# An antibody Fv against a HicB-like antitoxin

A lone histidine sits amid the leucines and acidic side chains of this site on a bacterial HicB-like antitoxin domain-containing protein. It belongs to a helix that supplies most of the surface, alongside a short stretch of loop and strand.

Target sequence: MRYLVVIEKGSDNYSAYLPDVPGCVAAGRTPEETLQLLAEALELHLEGLKEDGLPIPTPTSVANYIEIEHVSAG

Starting Fv: VH: QVQLVQSGAEVKKPGASVKVSCKASGYKFIRHLMNWVRQAPGQGLEWMGEINTYRGDTYYDEKFQGRVTMTRDTSISTAYMELSRLRSDDTAVYYCARARYIAGSPFDYWGQGTTVTVSS VL: DIQMTQSPSFLSASVGDRVTITCRASQSIIDNLAWYQQKPEKAPKRLIYKASTLYSGVPSRFSGSGSGTEFTLTISSLQPEDFATYYCQQIYSGPPTFGQGTKLEIK

Backbone model:
């Protein structure tokens, strides 16, 4: 099972979140550290849900890119 | 069944410290955050801080920064809150409360509360 | 810090009445609001999260609504066991702050 991750560059760090798992976030010094911390948080969260008999969020998000030709100021 | 059992009532003099314990059962302790909330007599709820029970990181309300210390012992599934340099206006019931291991989680289970009385 | 303001602070009503308690945030919290019930000399208990989702075991006469800055808790037909103080809490940003409480008494 795979969840989409979004990593954002900040001024001094990186932050990451999962669109399909609201509130599951992490911050780190590098993209790699941030992803590792997010994976730990996700695992703890999902196991907590399972332990309490609550539904596991279904991954439904995908990422894509839209190519934009030059857009003139107008 | 999730249960949070707190230590018994305390009577303290001004200037002393108090350490309240919160023993968790019915779930894996490190899979949930622990929060501390107090309630002075006849007053509302006041959030004091949280501890990440897995990592040990803490986040305190600015009002308590410098006087509060939150710790945990994962081997006995117990969280602790210590408040130092007590004053009479620290007289309150102190609660531990569990949240999910995510940001923005409400408090789903609460301890029974620990009454701390600070009087000269 | 996000301030949470409840109204009314005190409410007296009869069994069977429909009661509404409001909670206002000093800035948008989207739907990141929880409601708690606290009976005298007891710990608070969870009622509602995400503004409108009831926890398992909460009677269906309780409902929540709202988004942004204004939220309501409604009890559709007040029962004797609903005598309590009710608190809202924002969990969107910074310290999770509580409203000052609404004490509900049964006439």
């Amino acid at each position: 099972m795979r969840y989409l991750v979004v990593i954002e560059k900040g001024s001094d760090n990186y932050s990451a979140y999962l669109p399909d798992v609201p509130g599951c976030v992490a911050a780190g010094r590098t993209p790699e550290e941030t992803l590792q911390l997010l994976a730990e948080a996700l695992e703890l969260h999902l196991e907590g849900l399972k332990e309490d008999g609550l539904p596991i969020p279904t991954p439904t998000s995908v990422a894509n890119y839209i190519e934009i030709e030059h857009v003139s100021a107008g | 069944q999730v249960q949070l059992v707190q230590s018994g009532a305390e009577v303290k003099k001004p200037g002393a410290s108090v350490k309240v314990s919160c023993k968790a059962s019915g779930y894996k302790f490190i899979r949930h955050l622990m929060n501390w909330v107090r309630q002075a007599p006849g007053q509302g709820l006041e959030w004091m801080g949280e501890i990440n029970t897995y990592r040990g990181d803490t986040y305190y309300d600015e009002k308590f920064q410098g006087r509060v210390t939150m710790t945990r012992d994962t081997s006995i599934s117990t969280a602790y809150m210590e408040l130092s340099r007590l004053r009479s206006d620290d007289t309150a019931v102190y609660y531990c409360a569990r949240a999910r291991y995510i940001a923005g989680s409400p408090f789903d289970y609460w301890g029974q509360g620990t009454t701390v009385t600070v009087s000269s | 810090d996000i301030q949470m303001t409840q109204s009314p602070s005190f409410l007296s009503a009869s069994v069977g009445d429909r009661v509404t308690i409001t909670c206002r945030a000093s800035q948008s919290i989207i739907d990141n609001l929880a409601w708690y019930q606290q009976k005298p000399e007891k710990a608070p208990k969870r009622l509602i999260y995400k503004a409108s989702t009831l926890y398992s075991g909460v009677p269906s006469r309780f409902s929540g609504s709202g988004s942004g800055t204004e939220f309501t808790l409604t009890i559709s037909s007040l029962q004797p066991e609903d005598f309590a103080t009710y608190y809202c809490q924002q969990i969107y940003s910074g310290p999770p702050t509580f409203g000052q409480g609404t004490k509900l008494e049964i006439k």

Every structure and outcome here is computed, and none has been confirmed by experiment. HC and LC denote the binder's heavy and light chains, each numbered sequentially rather than by an antibody scheme.

The starting contacts all come from the HC. CDR-H1 and CDR-H2 lie against the target helix, while CDR-H3 reaches both the histidine, target H45, and the loop around target G23. Each variant is compared with the reference, the best design so far.

## HC R31Y

The binder bearing HC R31Y is predicted to stick to the target better than the starting design. In CDR-H1, the arginine lies against target E47 and G48 and forms a salt bridge with E51. Tyrosine gives up the bridge, keeps the other contacts and adds target L44, while HC Y101 picks up target H45. Glycine leaves a flat patch on a helix, which probably suits a ring. This variant becomes the reference.

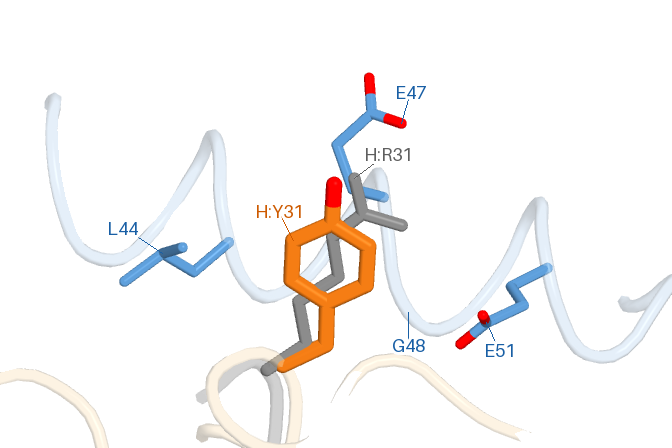
HC R31Y, with the old side chain gray, the new one orange, and target L44, E47, G48 and E51 blue. Here and below, any dashes link polar atoms that lie close in one sampled model; some don't hold up in repeat predictions, and the text doesn't count them.

## HC Y31Q

The modelled grip of the HC Y31Q variant loosens sharply. It cannot be placed reliably on the target, so its contacts are unknown. Presumably a flexible, polar glutamine is a poor substitute for a ring covering target L44, E47 and G48. Tyrosine stays.

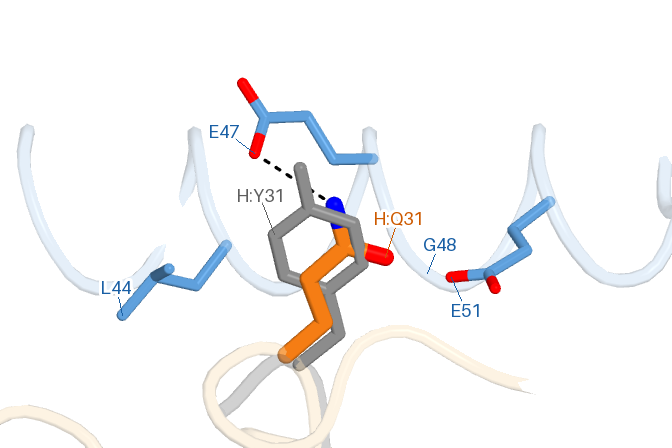
HC Y31Q beside target L44, E47, G48 and E51.

## HC I102S

With HC I102S, the binder is expected to hold the target far less firmly. This CDR-H3 isoleucine touches target G23, C24 and H45, spanning loop and helix. The serine variant has no dependable pose, but lost nonpolar bulk is a likely cause.

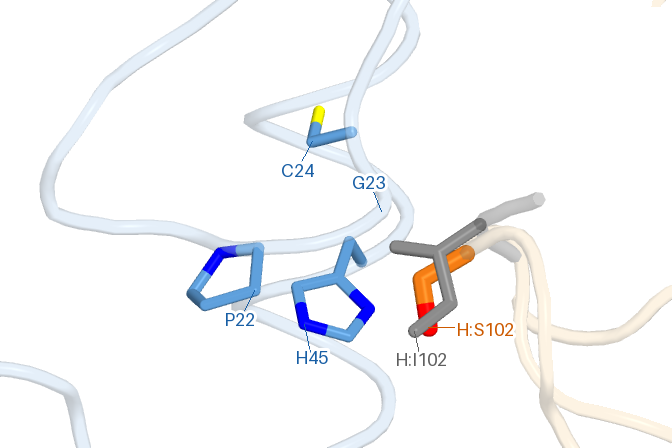
HC I102S beside target P22, G23, C24 and H45.

## HC I102F

The computed binding outlook for HC I102F is strongly negative. Again the model settles on no convincing arrangement. Phenylalanine is amply hydrophobic, so the space by target G23, C24 and H45 seems to select for shape too. Isoleucine remains.

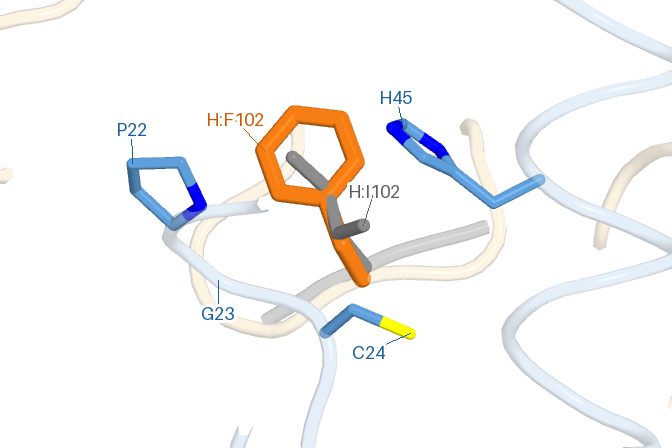
HC I102F near target P22, G23, C24 and H45.

## HC Y54K

When HC Y54K enters the reference, predicted binding declines. In the reference, this CDR-H2 tyrosine hydrogen-bonds to target E40 and rests against E40 and L44. Lysine makes a salt bridge with E40 and still touches L44, but the charge pair apparently fails to repay the loss of the ring. The swap is dropped.

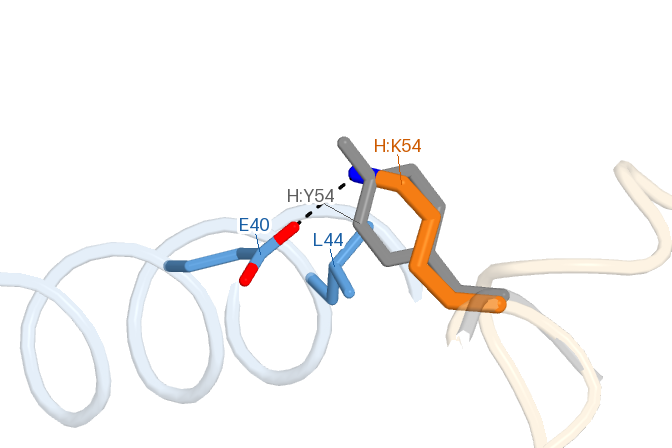
HC Y54K with target E40 and L44.

## HC Y54H + A103K

Predicted affinity after HC Y54H + A103K stands above that of the reference. Histidine, a smaller polar ring, preserves the hydrogen bond to target E40 and the packing against E40 and L44. In CDR-H3, lysine keeps alanine's packing and backbone-to-backbone hydrogen bond with target G23, and its longer side chain also reaches V25. That added surface may help, but neither swap can be credited separately. Both carry forward.

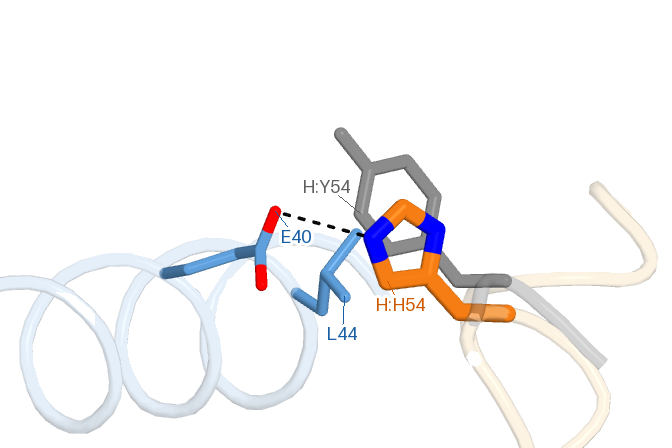
HC Y54H with target E40 and L44.

## HC K28T

The binder bearing HC K28T is modelled as sticking better than the reference. This CDR-H1 position already hydrogen-bonds to target E51 through its backbone. Threonine keeps that bond and adds a second, plausibly because a hydroxyl close to the backbone is easier to position than lysine's distant amine. It joins the reference.

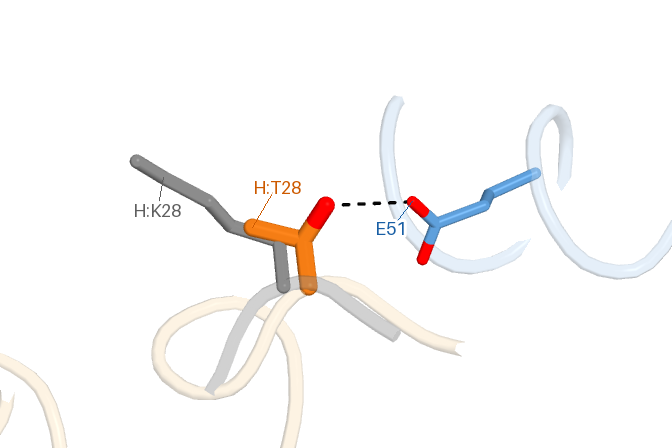
HC K28T next to target E51.

## HC I102T + K103L

The predicted grip of the HC I102T + K103L variant loosens. Threonine still meets target G23, C24 and H45, and leucine retains the backbone bond to G23 and contact with G23 and V25. Next door, however, HC Y101 loses target A41 and H45, suggesting that CDR-H3 sits differently. This variant alone cannot apportion the cost, and neither swap is kept.

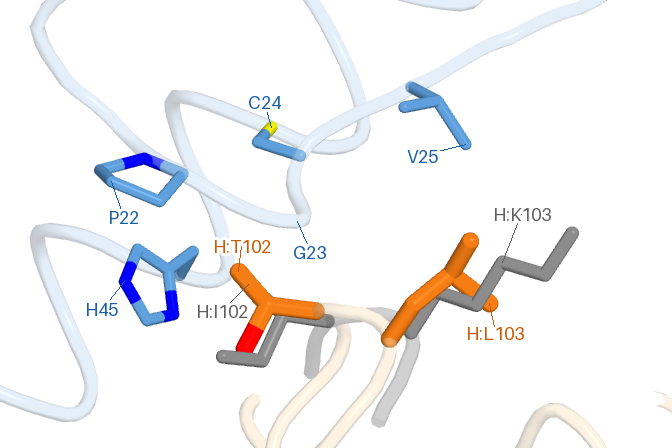
HC I102T + K103L with target P22, G23, C24, V25 and H45.

## HC Y27N + T28N

With HC Y27N + T28N, the modelled binder holds the target much less firmly. HC Y27 only grazes target E51, and its replacement makes no consistent contact. HC N28 touches E51 but lacks both of threonine's hydrogen bonds. Farther off, HC Y101 loses target A41 and HC K103 loses target V25. The missing bonds may be responsible, or the tyrosine may help shape CDR-H1. The reference stands.

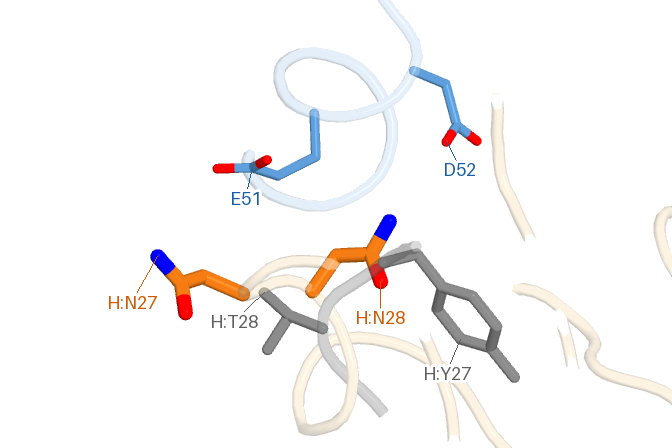
HC Y27N + T28N near target E51 and D52.

## HC I102T

For HC I102T alone, the predicted binding outlook is decidedly negative. Threonine touches target G23, C24 and H45 just as isoleucine does, so the contacts do not explain the drop. It is similarly branched but smaller and more polar, and burying its hydroxyl may be costly. This swap could therefore account for the earlier, milder loss alongside HC K103L.

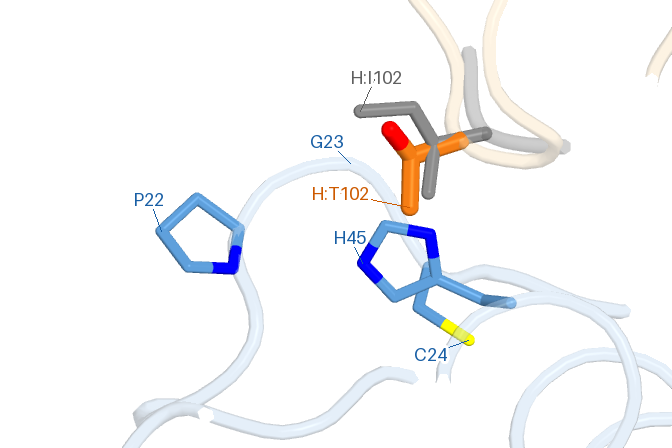
HC I102T beside target P22, G23, C24 and H45.

## HC K103Q

When HC K103Q is introduced, computed binding holds roughly steady. Glutamine reproduces the backbone bond to target G23 and the packing against G23 and V25, so the positive charge looks dispensable. The reference keeps lysine.

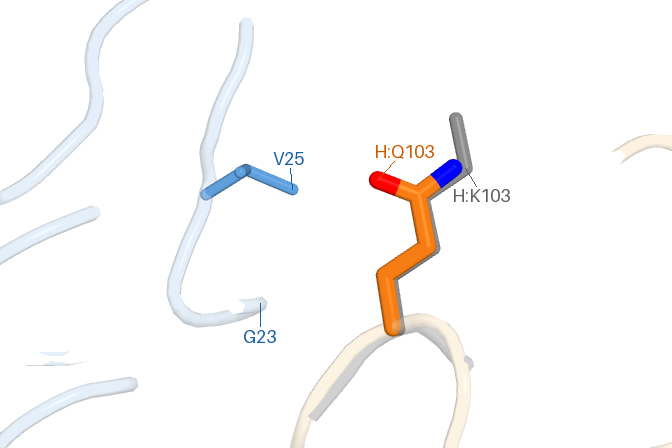
HC K103Q with target G23 and V25.

## HC R100E + K103D

Expected affinity after HC R100E + K103D falls far below that of the reference. In CDR-H3, HC R100 lies against target H45 and L49 and pairs with D52, while HC K103 covers G23 and V25. The variant yields no trustworthy placement. Two new carboxylates facing an acidic site suggest repulsion, particularly near D52, though their effects cannot be separated. Both are discarded.

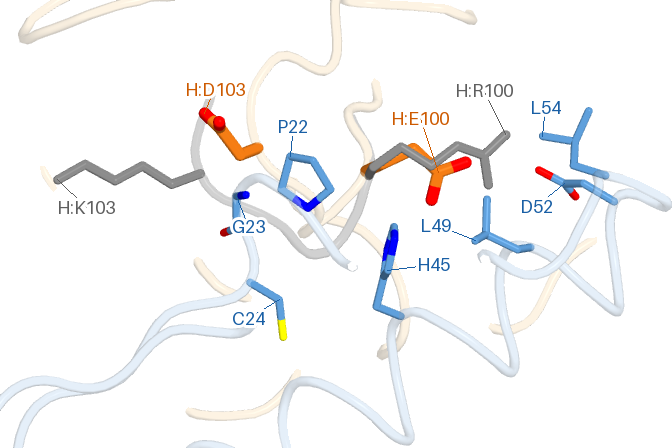
HC R100E + K103D laid onto the reference pose, with target P22, G23, C24, H45, L49, D52 and L54.

## HC Y101F

The binder bearing HC Y101F is predicted to stick about as well as the reference. Either ring at this CDR-H3 position contacts target A41, L44 and H45, implying that the hydroxyl contributes little. Tyrosine is retained.

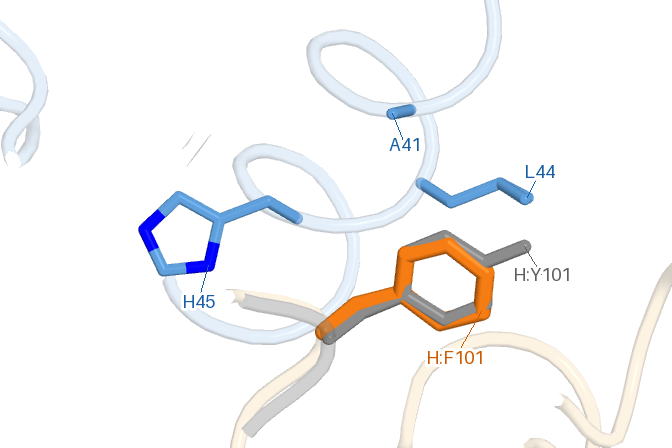
HC Y101F against target A41, L44 and H45.

## HC Y27R + R98E

The computed grip of the HC Y27R + R98E variant loosens greatly, and its position on the target is uncertain. In the reference, HC Y27 merely brushes target E51, whereas HC R98 in CDR-H3 forms a salt bridge with target D52. Reversing that charge is the obvious suspect, but both variants that replace HC Y27 fare badly, so losing the tyrosine may matter too. Neither swap carries forward.

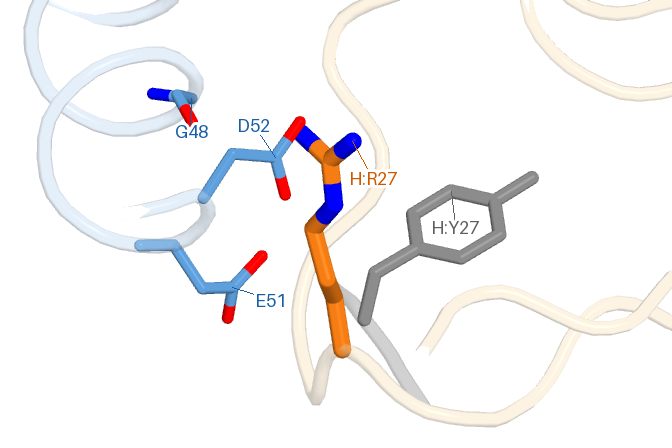
HC Y27R, with the variant laid onto the reference pose, near target G48, E51 and D52.

## HC I102F in the updated reference

With HC I102F in this background, the binder is predicted to hold the target far less firmly. This time there is a pose to inspect, and the ring touches target G23, C24 and H45, as isoleucine does. Those contacts leave the loss unexplained, although a broad, rigid ring may simply fit poorly.

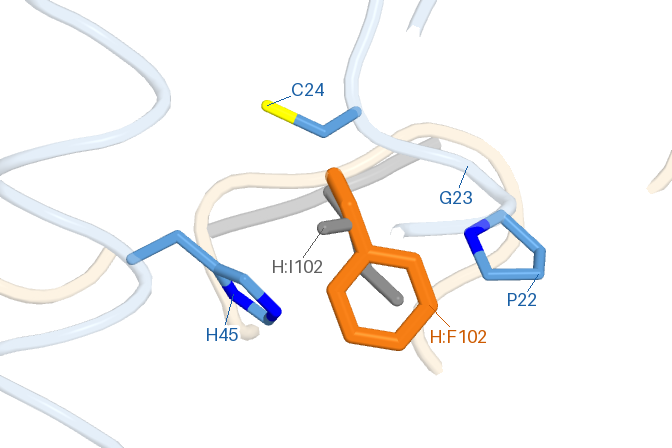
HC I102F in the updated reference, with target P22, G23, C24 and H45.

## HC K28T + R31Y + Y54H + A103K

The best design carries these four swaps and an unchanged LC. It is predicted to bind far better than the start, and its interface is modelled with confidence.

Final Fv: VH: QVQLVQSGAEVKKPGASVKVSCKASGYTFIYHLMNWVRQAPGQGLEWMGEINTHRGDTYYDEKFQGRVTMTRDTSISTAYMELSRLRSDDTAVYYCARARYIKGSPFDYWGQGTTVTVSS VL: DIQMTQSPSFLSASVGDRVTITCRASQSIIDNLAWYQQKPEKAPKRLIYKASTLYSGVPSRFSGSGSGTEFTLTISSLQPEDFATYYCQQIYSGPPTFGQGTKLEIK

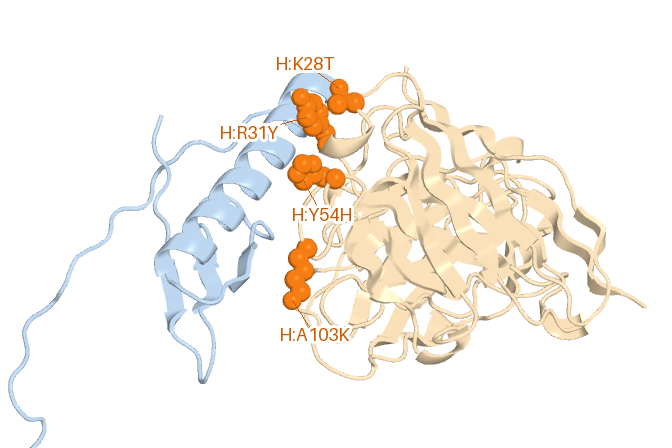
The final complex, with the target pale blue, the binder pale orange and the side chains that differ from the start as orange spheres.

The predictions favor rings along the target helix: HC Y31 over L44, E47, G48 and E51, tyrosine or phenylalanine at HC 101 against A41, L44 and H45, and a hydrogen-bonding ring at HC 54 beside E40. Toward the helix's acidic end, they favor HC T28 bonded to target E51 and arginines at HC 98 and 100 paired with target D52, although those arginines are tested only in double swaps.

At the target loop, they favor isoleucine at HC 102 and a backbone bond from HC 103 to G23, with lysine or glutamine serving about equally to reach V25. They argue against small polar residues or phenylalanine at HC 102, glutamine at HC 31, lysine at HC 54 and, on the evidence of paired swaps, replacing HC Y27 or adding acidic side chains to CDR-H3.